A tryptophan set in a helix, with aspartates close by, marked the site where a nanobody was modelled against precorrin-6Y C(5,15)-methyltransferase (decarboxylating) from Actinomycetes. The structures and binding effects described here were all predicted by computation, and none was measured in a laboratory.

Target sequence: MPALRVVTGPAPDALAGLPAPDAVFVGGGVTAPGLLDGCWDALRPAGRLVVHAVTLESERELTLRHAALGGSLTRISVEHAEPLGSLTGWAPSRAVTQWAVTVPEAAGTDEPVPSGTPGEDAR

Starting nanobody: QVQLQESGGGLVQAGGSLRLSCAASGGTVVPLTMGWFRQAPGKEREFVAASRYFSGDTYYADSVRGRFTISRDNAKNTVYLEMNSLKPEDTAVYYCAASWRHRIGGFEPSSYAFWGQGTQVTVSS

Predicted complex (target, then binder):
């Protein structure tokens, strides 16, 4: 029986050495410097980025990126039936903000992220 | 489809200053990297400066560092190049360039998908 193989690590490091993905999901760490930029740059043209946020700080980052890059912004709320004393009640989960966006089609040589020297002055 | 329009070129005496502008329009997304290249007659197009949208990081060619300043007005999708202490060697056609990508290490023309028509800068001695 084949098993699902999960490779774990910080998103930028976990992408190293892999072919350019068709889709990336980010379930946390949204405010980490460079994370969303790295994910965006790793995707193929027409690739999909989907990001979830549950904190106001992360949601703020998603709304800023949505304003600049487009896509859809969705609030997701789920409630589960669970025991409430001898009866049953609804227990809400924390709402999730989802930003979903497509990397533009390339015109010319708009390749996925090359290796380079981040953060330095040009040369 | 992003369109780039440069302005601000002209004739200036050595030691003078110019400010170039490049406005991006027509795209559904903001270009994440915008910058400037230049091409002197008989030479290849060379990198001048670039700015990133979210981080605001700036990059300069060594030949212009300390004399040129790139800045970006994200609200207007416009990048500026303040050129001070101009030398005759700065004479070139200046091109605005843009990419959908963050473009870490994007100092080559092939890293940019969109180009303006260019604006002439002439520095007389």
């Amino acid at each position: 029986m084949p098993a699902l193989r999960v490779v774990t690590g910080p998103a930028p490091d976990a992408l190293a050495g892999l072919p350019a993905p068709d889709a990336v999901f980010v379930g946390g760490g949204v405010t980490a410097p460079g994370l969303l930029d790295g994910c965006w740059d790793a995707l193929r043209p027409a690739g999909r980025l989907v990001v979830h946020a549950v904190t106001l700080e992360s949601e703020r980052e998603l709304t800023l990126r949505h304003a600049a890059l487009g896509g859809s912004l969705t609030r997701i709320s789920v409630e589960h039936a669970e025991p409430l004393g001898s009866l049953t009640g609804w227990a809400p989960s924390r709402a999730v903000t989802q930003w979903a966006v497509t990397v533009p089609e390339a015109a010319g040589t708009d390749e996925p992220v090359p290796s380079g020297t981040p953060g330095e002055d040009a040369r | 489809q992003v369109q780039l329009q440069e302005s601000g070129g002209g004739l200036v005496q050595a030691g003078g200053s110019l400010r170039l502008s490049c406005a991006a329009s027509g795209g559904t997304v903001v270009p994440l990297t915008m910058g400037w290249f230049r091409q002197a007659p008989g030479k290849e197009r060379e990198f001048v400066a670039a700015s990133r949208y979210f981080s605001g990081d700036t990059y300069y060619a060594d030949s212009v560092r300390g004399r040129f300043t790139i800045s970006r007005d994200n609200a207007k999708n416009t990048v500026y190049l303040e050129m001070n202490s101009l030398k005759p060697e700065d004479t070139a056609v200046y091109y605005c360039a843009a990419s959908w990508r963050h473009r870490i290490g994007g100092f080559e023309p092939s890293s940019y998908a969109f180009w303006g028509q260019g604006t002439q800068v002439t520095v007389s001695s």

Residues were numbered sequentially along each chain, without an antibody numbering scheme. The tryptophan was W40 and the aspartates D37 and D41, while another helical stretch of the target presented R65, A68 and L69. The binder covered that stretch with V29, V30 and L32 from its first binding loop, CDR1, and Y53 and F54 from CDR2. Its CDR3 residues W100, R101 and H102 lay along the W40 helix.

The first step was R101Q in CDR3, replacing an arginine that hydrogen-bonded to the target backbone at W40, D41 and L43. After this substitution, the binder was predicted to bind more loosely. The glutamine variant could not be placed reliably on the target. Arginine probably suited the position because its long, positive side chain can reach the free carbonyls at the end of a helix. The starting sequence remained the working design.

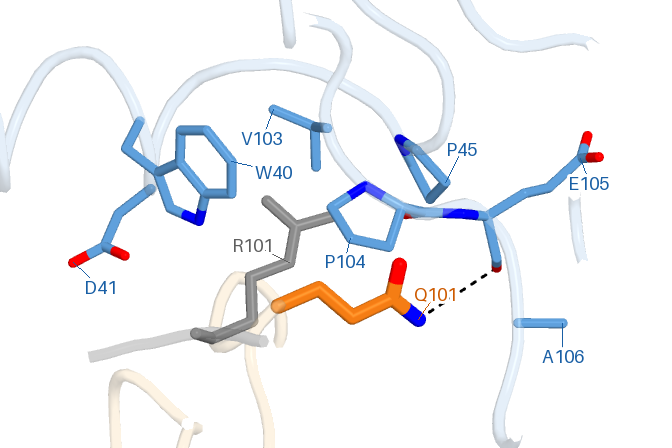
R101Q near target W40, D41 and P45, with the old side chain in gray, the new one in orange and target residues in blue. In every panel, a dashed line is a polar contact in that particular model; a bond that most other predictions lack is treated as absent in the text.

A113I enlarged a CDR3 alanine that only grazed target A107. Relative to the working design, it made the computed interaction neither stronger nor weaker. The isoleucine rested against A107 and the binder shifted, but this added contact apparently counted for little, and alanine was retained.

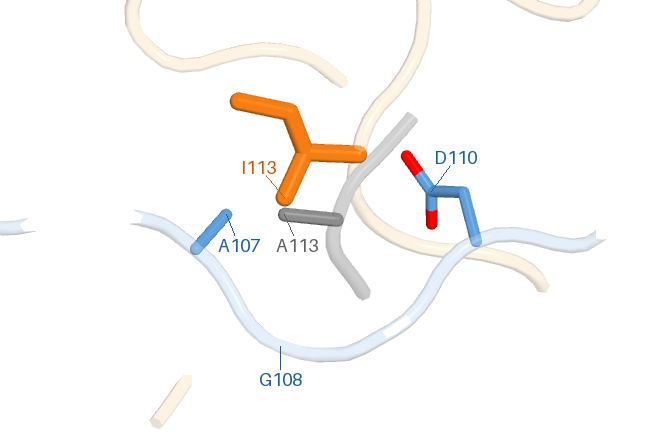
A113I beside target A107, G108 and D110.

Y59W exchanged a CDR2 tyrosine that had no persistent contact with the target. Predicted binding was flat against the working design. Although the pose moved, tryptophan found no lasting partner either, so the larger ring presumably had nothing to bury itself against. Tyrosine stayed.

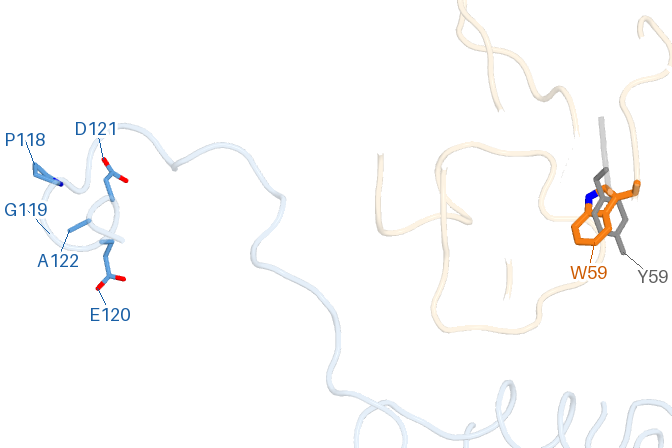
Y59W with the target stretch from P118 to A122.

L32F put an aromatic ring in place of the CDR1 leucine that lay against target W40 and L69. For this variant, expected affinity fell, and the substitution was dropped. No dependable pose emerged to show its contacts. One plausible reading was that the space between the two target residues suited a branched aliphatic side chain better than a larger, rigid ring.

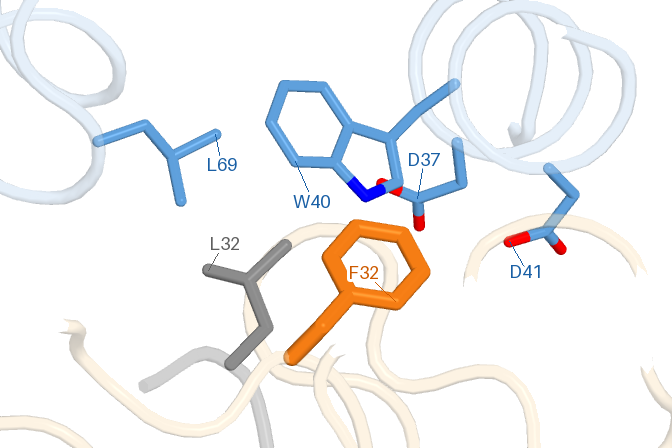
L32F among target D37, W40, D41 and L69.

R103Q removed the charge from a CDR3 arginine that merely brushed target D41. Afterward, the modelled binder likely bound as before. The pose shifted, and glutamine made the same glancing contact, suggesting that the charge contributed little at this stage. The working design kept arginine.

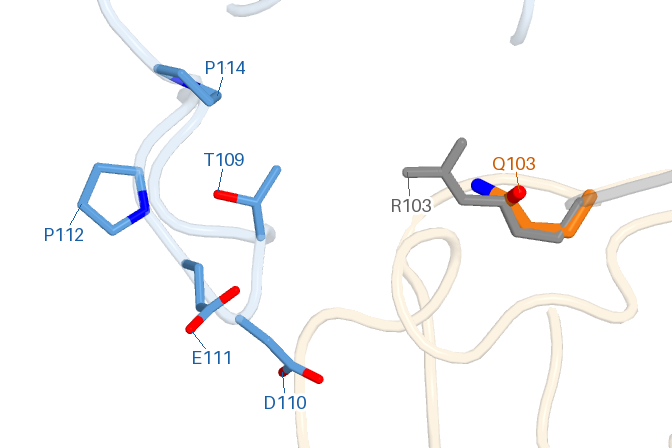
R103Q with target T109, D110, E111, P112 and P114.

W100Y altered the CDR3 tryptophan whose backbone hydrogen-bonded to target W40 and which leaned on target P104 and D110. It made the predicted interaction stronger and entered the working design. Tyrosine preserved the backbone bond and the P104 contact, and met A106 in place of D110. As the binder resettled, its R103 also came against target V113. The smaller ring may have fitted better beside the proline, a common partner for aromatic faces, though the rearrangement could also have contributed.

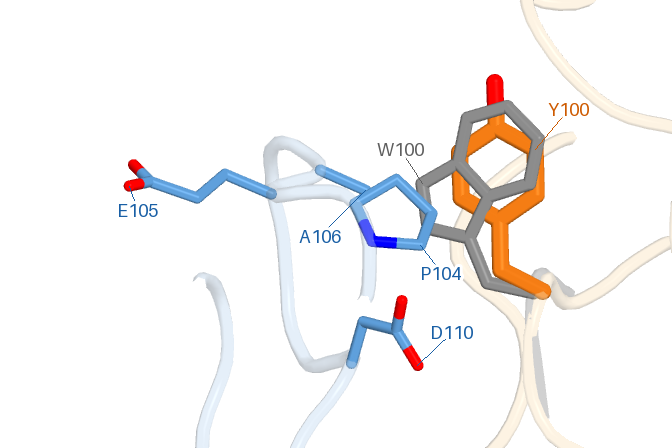
W100Y beside target P104, E105, A106 and D110.

V30G stripped the side chain from a CDR1 valine that both touched target A68 and shared a main-chain hydrogen bond with it. Computed binding went sharply down against the working design, and valine was kept. The glycine variant had no trustworthy placement. Glycine can form the same hydrogen bond in principle, so the likelier costs were lost nonpolar surface and a more flexible loop.

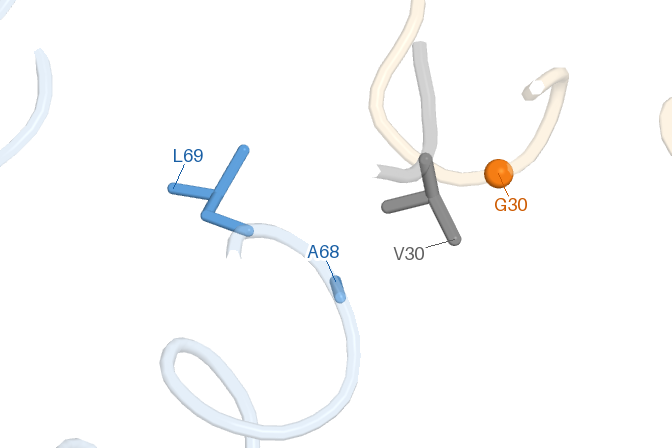
V30G next to target A68 and L69.

Y100K replaced the newly adopted tyrosine, which contacted target P104 and A106 and bonded through its backbone to W40. Predicted affinity fell steeply, so tyrosine stayed. Lysine retained the backbone bond and touched P104, but no longer A106. In the altered pose, binder W115 took over from R103 against target V113. Since tryptophan, tyrosine and lysine all made the backbone bond, the difference probably lay in the side chain, where a flexible, charged group was a poor stand-in for a flat ring.

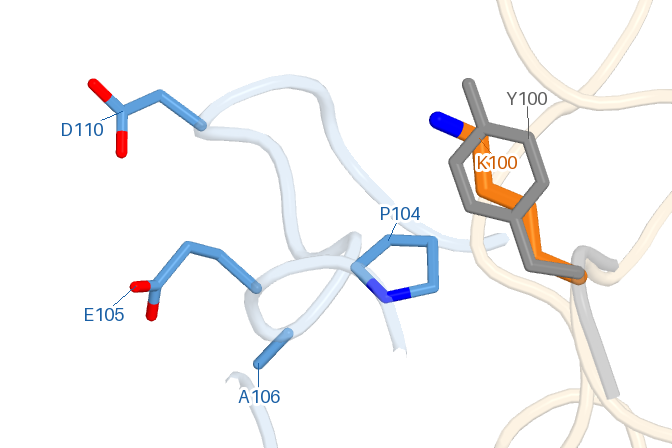
Y100K with target P104, E105, A106 and D110.

H102A shortened a CDR3 histidine that lay against target D37 and hydrogen-bonded to it, while its backbone bonded to D41. After the substitution, the binder was expected to bind more tightly, and alanine was carried forward. Alanine still touched D37 and kept the backbone bond. The hydrogen bond to D37 disappeared, as did a salt bridge from binder R101 to target D110 and the contact of binder R103 with target V113. These losses did not explain the gain. Perhaps histidine cost more to accommodate and desolvate than its hydrogen bond repaid.

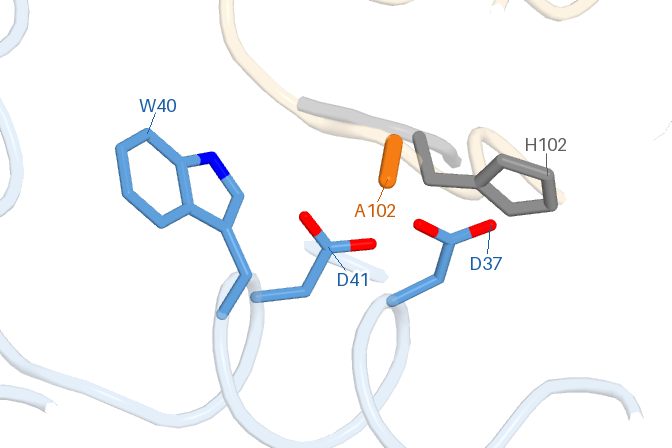
H102A beside target D37, W40 and D41.

R52Q neutralized a CDR2 arginine that formed a salt bridge with target D121. Relative to the working design, it strengthened the modelled interaction, and it too was adopted. Glutamine held no regular contact with the target, and the binder changed position, so the contacts alone gave no explanation. D121 lay near the end of the target chain, and a salt bridge to a possibly mobile tail may have been worth less than the freedom to settle differently.

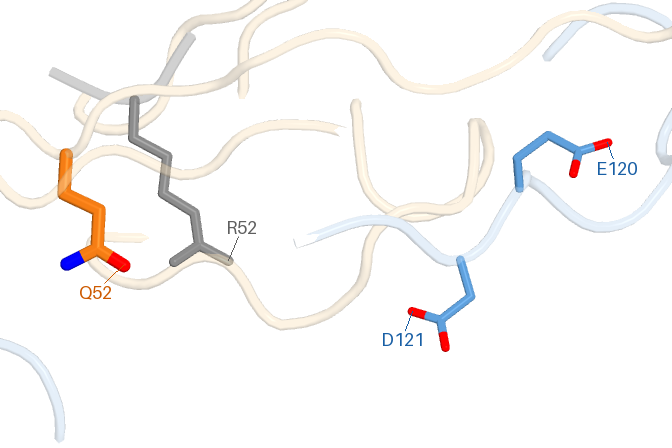
R52Q near target E120 and D121.

F107K placed a positive charge where a CDR3 phenylalanine skimmed target G119 and E120. Predicted binding was level with the working design, and the substitution was set aside. The pose shifted, but lysine formed no stable contact despite the acidic residues in that stretch, presumably remaining in solvent.

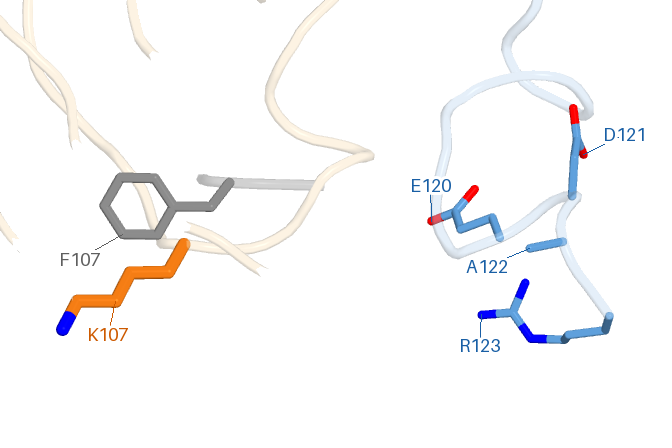
F107K with target E120, D121, A122 and R123.

F107L replaced the same phenylalanine, with its faint contacts to target G119 and E120, by a smaller hydrophobic residue. Computed affinity stayed level. The binder moved again, and leucine did not engage the target consistently. With aromatic, charged and aliphatic residues faring alike, the position appeared to carry little of the interface. Phenylalanine remained.

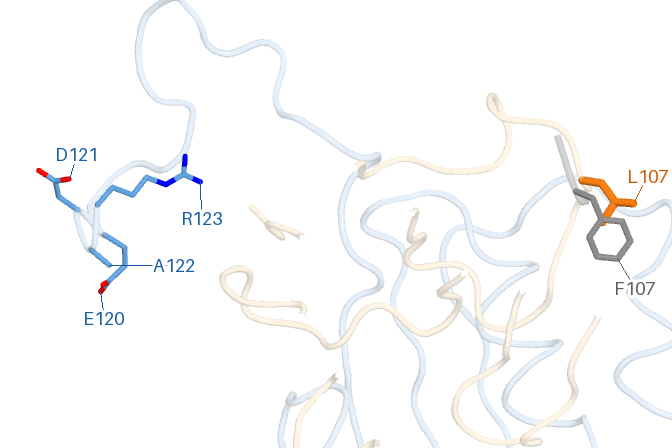
F107L alongside the target stretch from E120 to R123.

L32W returned to the CDR1 leucine seated against target W40 and L69. After this substitution, the binder was predicted to bind far more loosely, and leucine was retained. Tryptophan touched both original partners as well as target D37 and R65. In the shifted complex, binder R101 gained hydrogen bonds to the target backbone at W40 and L43, and binder F107 met target A122, while binder R103 lost contact with D37. Taken with L32F, the result suggested that bulky rings disturbed the fit here, however extensive their contacts looked.

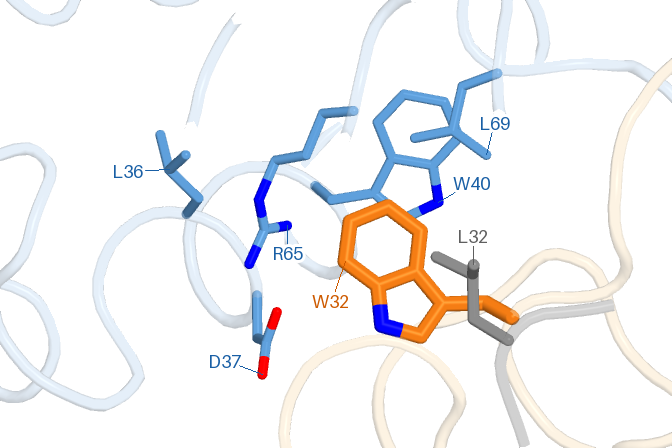
L32W among target L36, D37, W40, R65 and L69.

Y53F removed the hydroxyl from a CDR2 tyrosine that rested on target A68. It left the expected interaction neither stronger nor weaker, and was not adopted. Phenylalanine maintained the A68 contact through a change in pose, implying that the hydroxyl was dispensable.

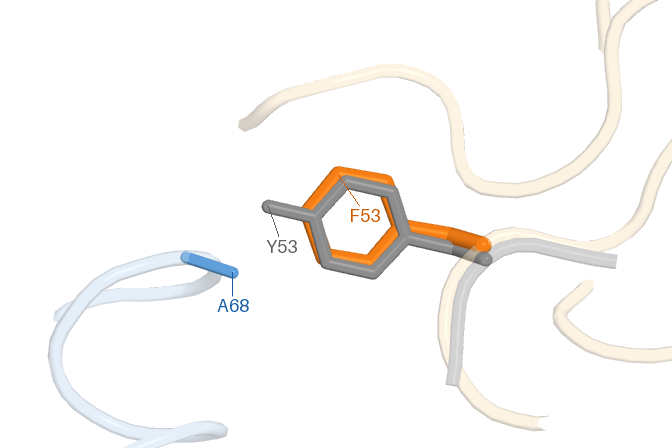
Y53F next to target A68.

Y53S replaced that same tyrosine on target A68 with a residue bearing a hydroxyl but no ring. Modelled binding went down against the working design, so tyrosine stayed. The pose shifted, and serine made no sustained contact. Together with Y53F, this pointed to the ring, covering the alanine's small nonpolar surface, as the useful part of the side chain.

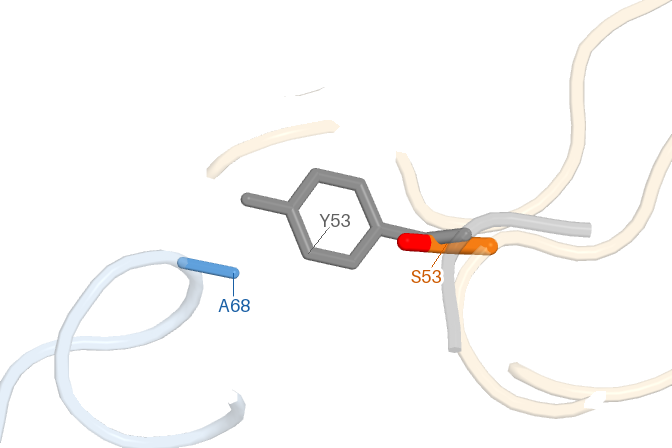
Y53S with target A68.

The best design overall carried R52Q/W100Y/H102A. It was predicted to bind far better than the starting nanobody, although confidence in its modelled interface was only moderate.

Final nanobody: QVQLQESGGGLVQAGGSLRLSCAASGGTVVPLTMGWFRQAPGKEREFVAASQYFSGDTYYADSVRGRFTISRDNAKNTVYLEMNSLKPEDTAVYYCAASYRARIGGFEPSSYAFWGQGTQVTVSS

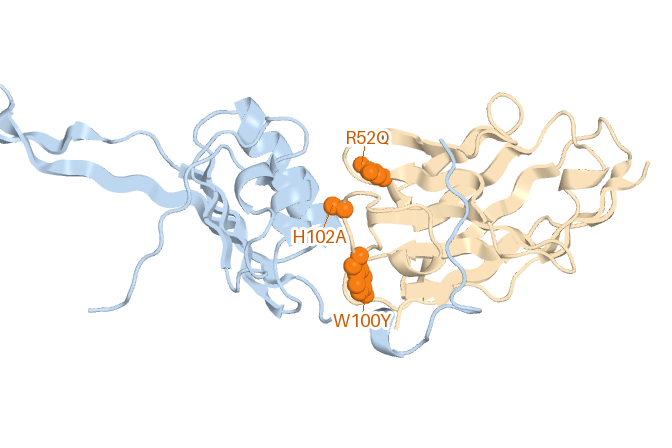
The whole final complex, with the target in pale blue, the binder in pale orange and the R52Q/W100Y/H102A side chains as orange spheres.

The predictions favored a binder that covered target A68 and L69 with closely fitted nonpolar side chains. Binder V29, V30, L32, Y53 and F54 supplied that surface, though V29 and F54 were never varied. Position 30 did much better with valine than glycine, position 32 preferred leucine against target W40 and L69, and position 53 called for a ring, with or without a hydroxyl.

Along the W40 helix, they favored tyrosine at binder position 100 against target P104, arginine at 101 beside D41, and a small alanine at 102 against D37, with the CDR3 backbone hydrogen-bonding to W40 and D41. In the final model, binder R103 also formed a salt bridge with D41, although its charge had seemed dispensable earlier, and the binder's framework R65 touched target R123. Neutral glutamine was preferred to arginine at binder position 52, while the substitutions at 59, 107 and 113 made little difference. The changes to avoid, by these predictions, were glycine at 30, aromatic bulk at 32, loss of the ring at 53, lysine at 100 and glutamine at 101.